# Substitutions in a nanobody designed against an archaeal L7Ae family protein

The target is a ribosomal L7Ae/L30e/S12e/Gadd45 family protein from a Candidatus Aenigmatarchaeota archaeon.

Target sequence: MQNIPTTSKLPPGKAVIGIREVVKSIKAGKAKKVIAASNCPKTLVDKVNDSGKVIVEIFEGDSKDLGTKLGKPFPVSVAAFS

Starting nanobody, numbered sequentially rather than by an antibody scheme: QVQLQESGGGLVQAGGSLRLSCAASGRTSILQTMGWFRQAPGKEREFVATILLSGGRTYYTDSVKGRFTISRDNAKNTVYLQMNSLKPDDTAVYYCAASRVVLTGGPPEKYFDYWGQGTQVTVSS

Folding the sequences together gives this model.
């Protein structure tokens, strides 16, 4: 039987991926929500929260799961959405 | 910059009820999730219940489901834990905790940025 990922819905729209691009997007006032993988280091979650007005949610899956959910062939720790 | 103050702990006989309160003060607008953890003597601290401050969705550890209810008074920045049908195994220090992130399920302690000093709950048989 296939393991089915837990239900954590992503916001609509195109994701900005990676800590540097996410922080840049927040500081520009573009990003409103960030999804962080369950294995994202707390220090990165804190950096995102400290970068501006944004709501951060922890994904019910690790960075491999989040990458797959985003349609990427690589793990993703953080993704920002407008 | 956020302070949490628990109250309502005490001694109760098995089968009894207690209601814990946690008042948040300071920069409370940054909080997204609040909840309760507990630590029995000689054991690791464990998740009890959480509530999302937006929308009010709640989560419970299995051993308290049906007996404990977490709720929030948005006007007072206060969360409550109503504890019914208490058992000796519920004896612990109960800690209020708060997070800057939205957490679903039984979240690990590392995501809770702010903690109260704890309130003792003792359930006698």
């Amino acid at each position: 039987m296939q393991n089915i990922p837990t239900t954590s819905k992503l916001p609509p729209g195109k994701a900005v991926i990676g800590i540097r691009e996410v922080v840049k997007s927040i500081k520009a006032g573009k990003a409103k929500k960030v999804i962080a993988a369950s294995n994202c280091p707390k220090t990165l979650v804190d950096k995102v929260n400290d970068s501006g007005k944004v709501i951060v949610e922890i994904f019910e899956g690790d960075s491999k799961d989040l990458g797959t959910k985003l349609g990427k062939p690589f793990p993703v720790s953080v993704a920002a959405f407008s | 910059q956020v302070q949490l103050q628990e109250s309502g702990g005490g001694l109760v006989q098995a089968g009894g009820s207690l209601r814990l309160s946690c008042a948040a003060s300071g920069r409370t607008s940054i909080l997204q999730t609040m909840g309760w953890f507990r630590q029995a003597p000689g054991k690791e601290r464990e998740f009890v219940a959480t509530i999302l401050l937006s929308g009010g969705r709640t989560y419970y550890t299995d051993s308290v489901k049906g007996r404990f209810t977490i709720s929030r008074d948005n006007a007072k920045n206060t969360v409550y834990l109503q504890m019914n049908s208490l058992k000796p195994d519920d004896t612990a220090v109960y800690y209020c905790a708060a997070s800057r992130v939205v957490l679903t399920g039984g979240p690990p302690e590392k995501y809770f940025d702010y903690w109260g000093q704890g309130t003792q709950v003792t359930v006698s048989s």

All structures here are modelled, and all effects on binding are predicted from them rather than measured.

Round 1. The substitution P108S, in the nanobody's CDR3 loop, comes out ahead of the starting design in the prediction. Neither proline nor serine keeps a steady contact with the target here, so direct contacts do not explain the gain. Proline restricts the backbone, and serine may let the loop settle more comfortably. The S108 design becomes the parent, the best design so far, on which further substitutions are made and against which they are judged.

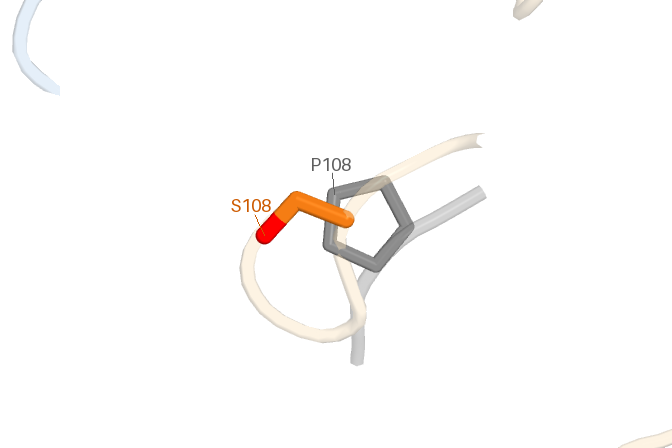
P108S is shown with the old side chain in gray and the new one in orange; target residues, blue in the close-ups, are too distant to be drawn here. Each close-up shows one of several predicted models, with close polar atoms joined by dashes; some don't hold up in repeat predictions, and the text doesn't count them.

Round 2. Y111D, also in CDR3, is strongly disfavored by the calculation. In the parent, the tyrosine lies against target K42 and I58 and hydrogen-bonds to the backbone of target S38 and C40. The variant cannot be placed on the target with confidence. Aspartate is short and charged, so it probably fails to cover the nonpolar surface that the ring covers, while being costly to take out of water.

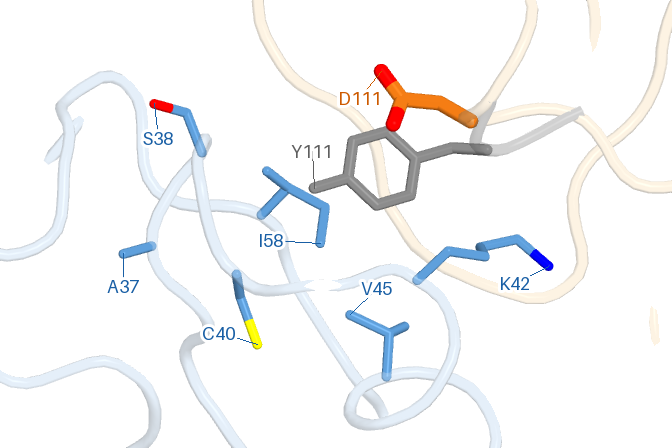
Y111D is overlaid on the parent's pose, near target S38, C40, K42 and I58.

Round 3. With K110E in CDR3, predicted binding is reduced. The parent's lysine makes a hydrogen bond to the backbone of target C40, whereas glutamate loses that bond and only grazes target K42. A lysine side chain can donate a hydrogen bond to a backbone carbonyl and a charged glutamate cannot, which may account for the difference. K110 stays.

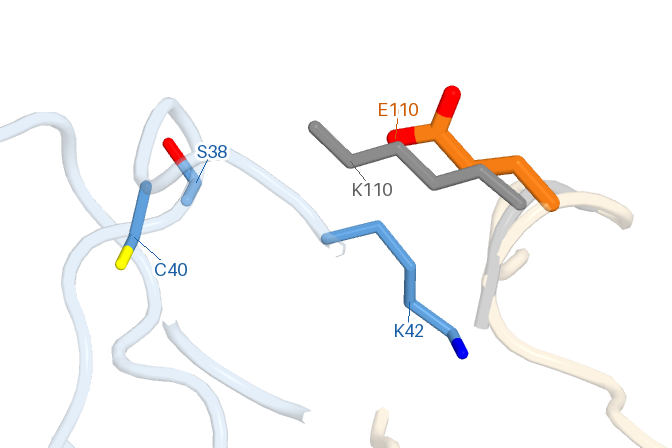
K110E is shown with target S38, C40 and K42.

Round 4. The CDR3 substitution G105D comes out far behind in the prediction. The glycine makes only glancing contact with target I4 and E60, and the aspartate variant has no reliable modelled pose. There may be no room for a side chain, the new charge may repel E60, or the loop may need glycine's backbone freedom. This round cannot separate those explanations, and the glycine is retained.

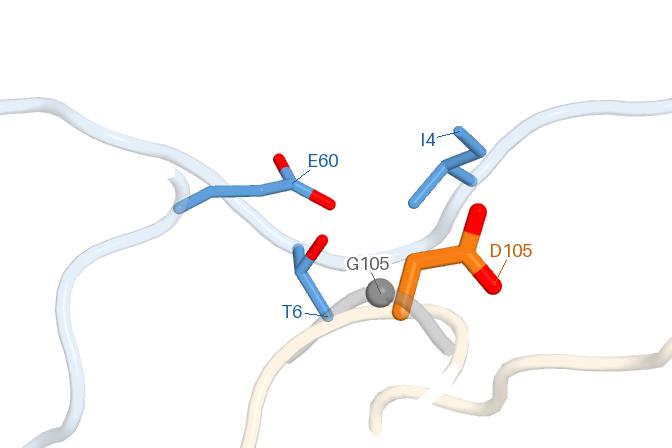
G105D is superimposed on the parent's pose, beside target I4, T6 and E60.

Round 5. Y111H is disfavored by the calculation. Histidine still rests against target I58, but it gives up tyrosine's contact with target K42 and the hydrogen bonds to the target backbone at S38 and C40. A reasonable reading is that the smaller, more polar ring fills only part of the available site. The parent keeps its tyrosine.

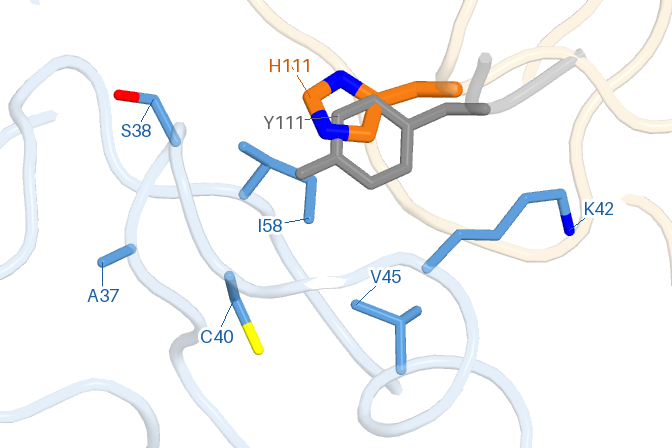
Y111H appears among target S38, C40, K42, V45 and I58.

Round 6. Predicted binding is greatly reduced by D113P in CDR3. The parent's aspartate forms a salt bridge with target K42, although it also sits near the like charge of target D46. With proline, the model finds no convincing arrangement of the complex. Proline both removes the charge and constrains the backbone, so either effect could contribute, and the substitution is dropped.

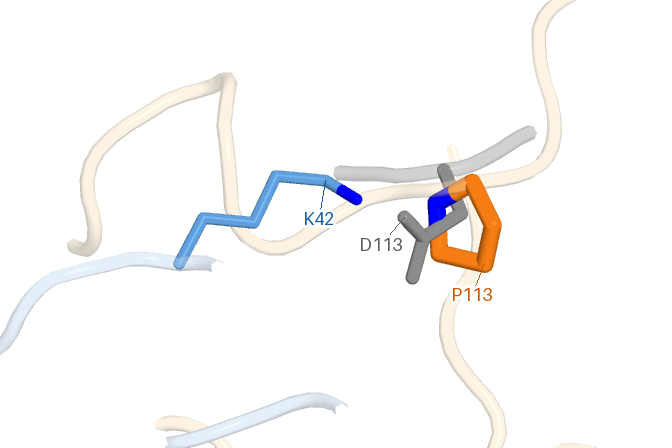
D113P is shown next to target K42.

Round 7. D113A also falls far behind the parent in the prediction. Alanine has no lasting contact with the target, so the salt bridge to target K42 is gone. Because alanine lacks proline's unusual backbone constraints, this result points more directly to the lost charge pair. Any relief from removing a negative charge near target D46 appears too small to compensate, and D113 stays.

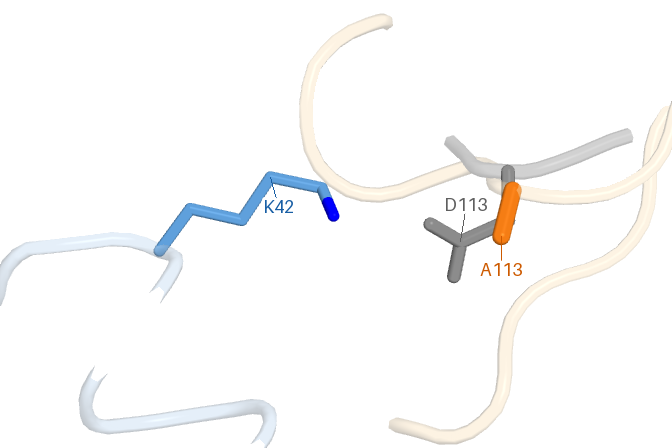
D113A is shown next to target K42.

Round 8. The calculation disfavors R57Q, in the nanobody's CDR2 loop. Arginine only brushes target T6, glutamine makes no steady contact, and the nanobody shifts its position on the target. So light a contact does not readily explain the loss, though the shift suggests that arginine helps to set the binder's orientation. The parent keeps R57.

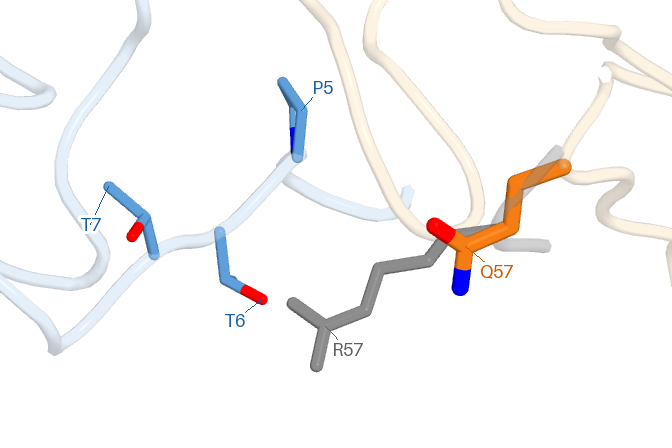
R57Q is drawn with target P5, T6 and T7.

Round 9. Y111P sharply reduces predicted binding. No dependable pose emerges for the variant, so its contacts cannot be read. Proline's compact ring is unlikely to reach across target K42 and I58 as tyrosine's aromatic ring does, and it may also distort CDR3. The substitution is not carried forward.

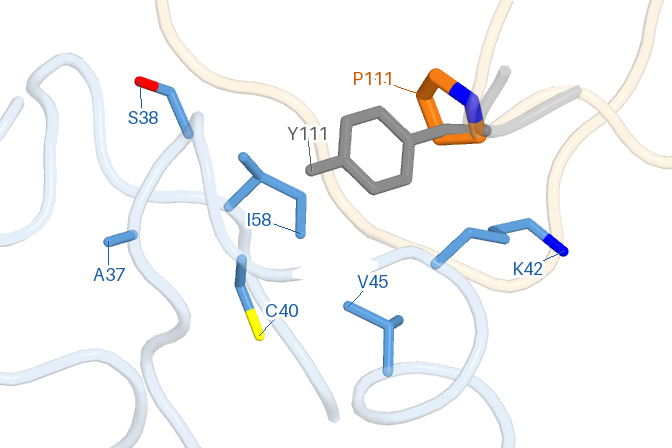
Y111P is overlaid on the parent's pose, with target S38, C40, K42 and I58.

Round 10. V102Y, in CDR3, comes out far behind in the prediction. The parent's valine lies against target E57, while its backbone hydrogen-bonds to the backbone of target V56 and I58, much as neighboring strands pair in a sheet. The tyrosine variant yields no trustworthy complex. Its bulky ring may be hard to accommodate while the backbones remain close enough to pair, and it is set aside.

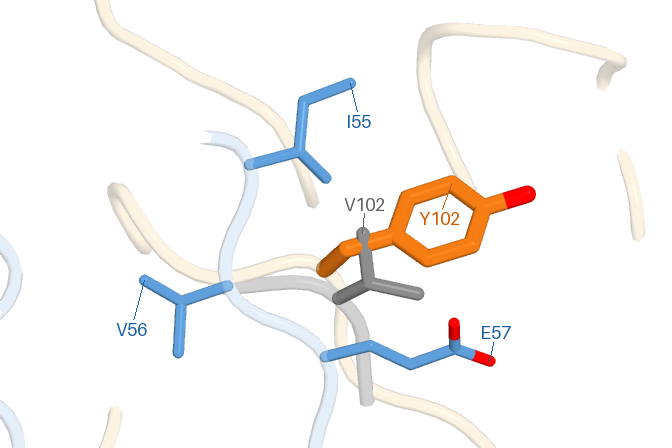
V102Y is shown alongside target I55, V56 and E57.

Round 11. V102I improves predicted binding. Isoleucine preserves the backbone hydrogen bonds to target V56 and I58 and the contact with target E57, and it also reaches target I55. Like valine, it branches at the beta carbon and suits an extended backbone. Its extra carbon probably adds nonpolar contact without upsetting the pairing. The new parent carries I102 together with S108.

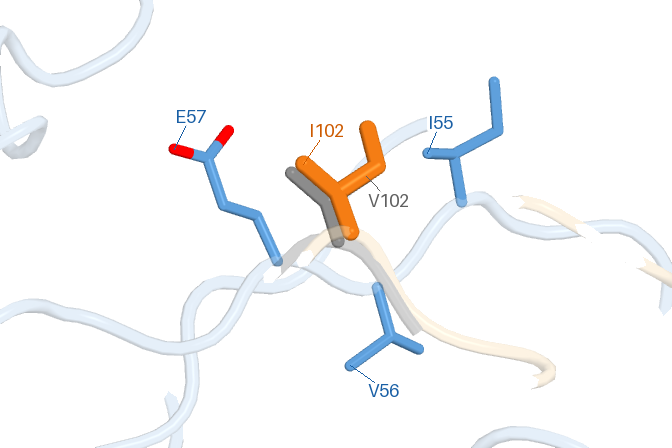
V102I is shown alongside target I55, V56 and E57.

Round 12. D113E comes out behind the new parent in the prediction. Glutamate keeps the salt bridge with target K42 and remains near target D46, while nanobody R100 gains a salt bridge with that same D46. These contacts do not explain the loss. The longer, more flexible side chain may fit less well, so the charge alone seems not to capture what aspartate offers. D113 is kept.

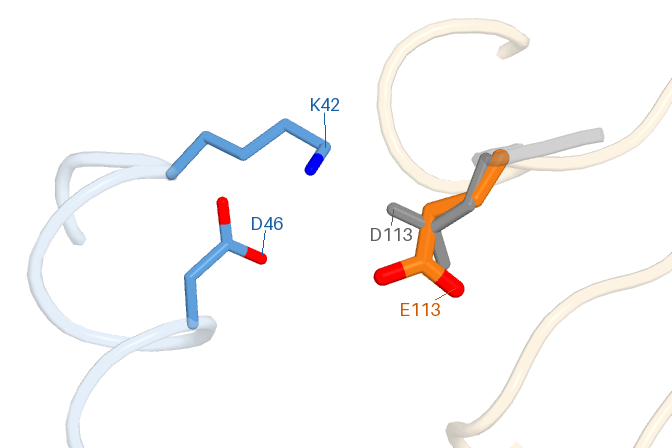
D113E is drawn with target K42 and D46.

Round 13. Y111V is heavily disfavored by the calculation. In the current parent, tyrosine contacts target K42 and I58 and hydrogen-bonds to the backbone of target S38. The valine variant cannot be positioned reliably. Valine is nonpolar but short, which suggests that hydrophobic character without sufficient reach does little at this site. The parent stands.

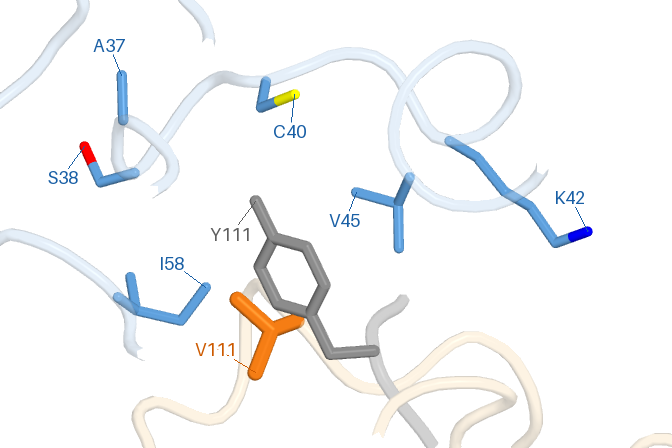
Y111V appears with target S38, C40, K42, V45 and I58.

Round 14. With Y111G, predicted binding is again much reduced. Glycine leaves no side chain to lie against target K42 and I58 or to reach the backbone of target S38, and the modelled complex is uncertain. An empty site and a more flexible loop are both plausible causes. This substitution is also discarded.

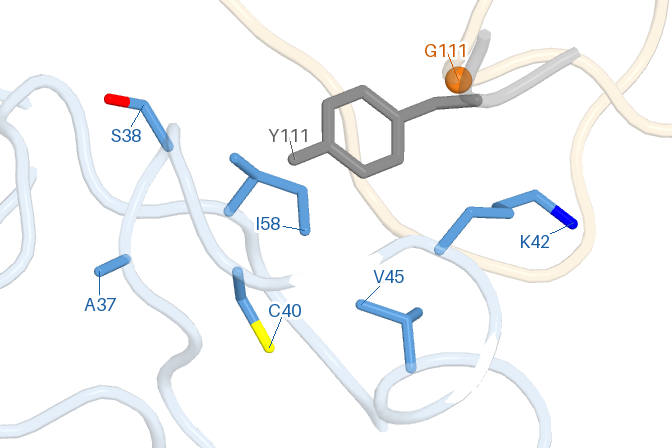
Y111G is superimposed on the parent's pose, near target S38, C40, K42 and I58.

Round 15. The prediction puts Y111M far behind the parent. There is no credible pose to show whether methionine takes over any of tyrosine's contacts with target S38, K42 and I58. Methionine is long and nonpolar, but also narrow and flexible, so the result suggests that the site prefers the broad, rigid face of a ring. The parent is unchanged.

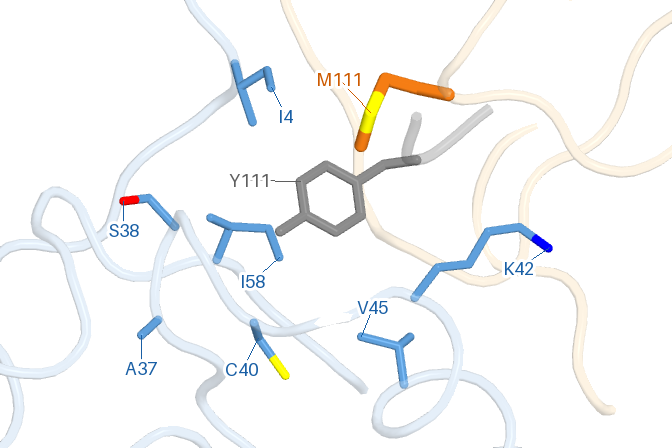
Y111M is shown among target I4, S38, C40, K42, V45 and I58.

Round 16. Y111W comes out far ahead in the prediction. Tryptophan keeps the contacts with target K42 and I58 and extends the packing to target C40 and V45, spanning loop, helix and strand. Tyrosine's hydrogen bond to target S38 disappears, so that bond is evidently dispensable when the larger ring is present. Broad aromatic packing is the likeliest explanation, and it fits the losses with histidine and the nonaromatic residues. W111 joins I102 and S108 in the parent.

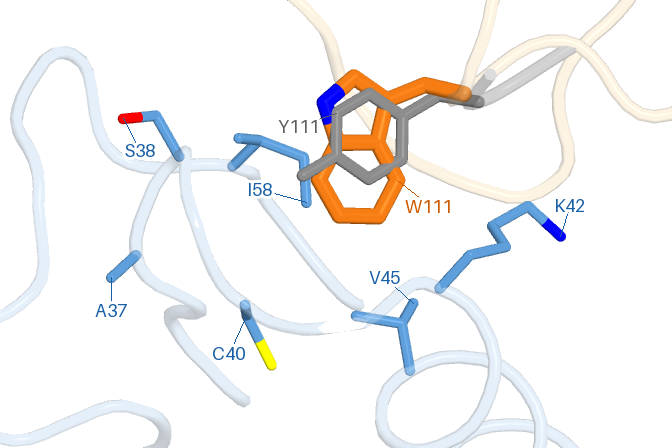
Y111W is shown among target S38, C40, K42, V45 and I58.

Round 17. Q32Y, in the nanobody's CDR1 loop, leaves predicted binding essentially unchanged. Glutamine just skims target I55, while tyrosine settles against it more fully. The added contact brings no clear benefit, perhaps because it is offset by the cost of holding the larger side chain in place. The parent retains Q32.

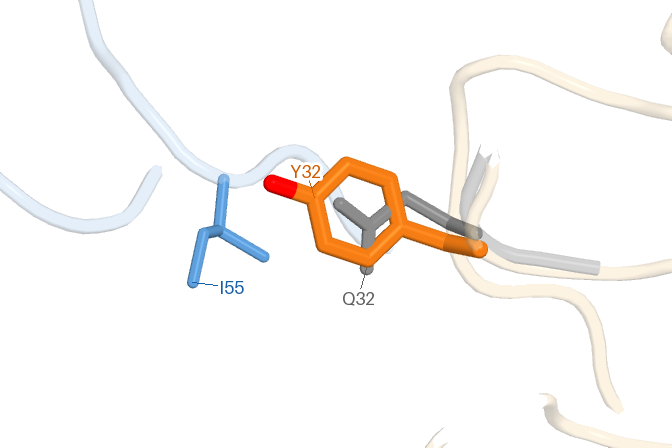
Q32Y is drawn beside target I55.

The best design overall carries V102I, P108S and Y111W. It comes out far ahead of the starting nanobody in the prediction, and its interface is modelled with confidence.

Final sequence: QVQLQESGGGLVQAGGSLRLSCAASGRTSILQTMGWFRQAPGKEREFVATILLSGGRTYYTDSVKGRFTISRDNAKNTVYLQMNSLKPDDTAVYYCAASRVILTGGPSEKWFDYWGQGTQVTVSS

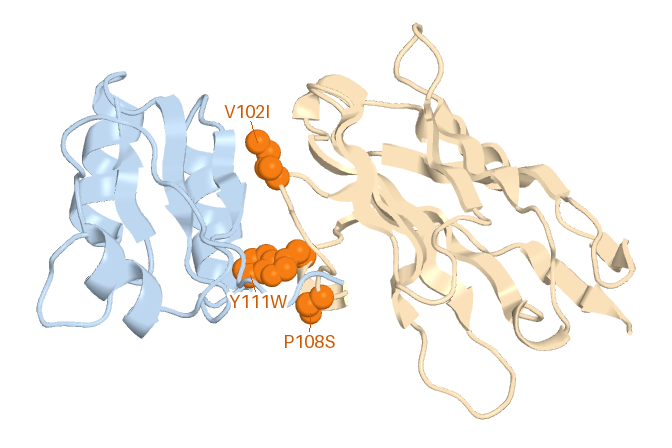
The whole final complex is shown with the target in pale blue, the nanobody in pale orange and the side chains that differ from the start as orange spheres.

Against this target, the predictions favor an interface carried by CDR3. Nanobody position 102 pairs its backbone with target V56 and I58, and does best among the residues tried with isoleucine, a beta-branched side chain that also reaches target I55. Nanobody V101 and L103 add nonpolar contact along the same strand. At nanobody position 111, the calculation prefers a large aromatic side chain, with tryptophan covering target C40, K42, V45 and I58.

Polar contacts surround this core. The predictions favor aspartate at nanobody position 113, paired with target K42, and lysine at 110, which in the final model hydrogen-bonds to the backbone of target S38 and C40. Nanobody R100 forms a salt bridge with target D50, and nanobody T104 hydrogen-bonds to target E60, though neither is tested by substitution, nor are V101 and L103. Serine is preferred to proline at nanobody position 108 despite having no steady contact.

In the nanobody, the predictions argue against smaller or nonaromatic residues at 111, a bulky tyrosine at 102, an acidic residue at 105 or 110, and removing or lengthening the acidic side chain at 113. They also counsel care with residues that hardly meet the target, since the substitutions tried at nanobody G105 and R57 both reduce predicted binding.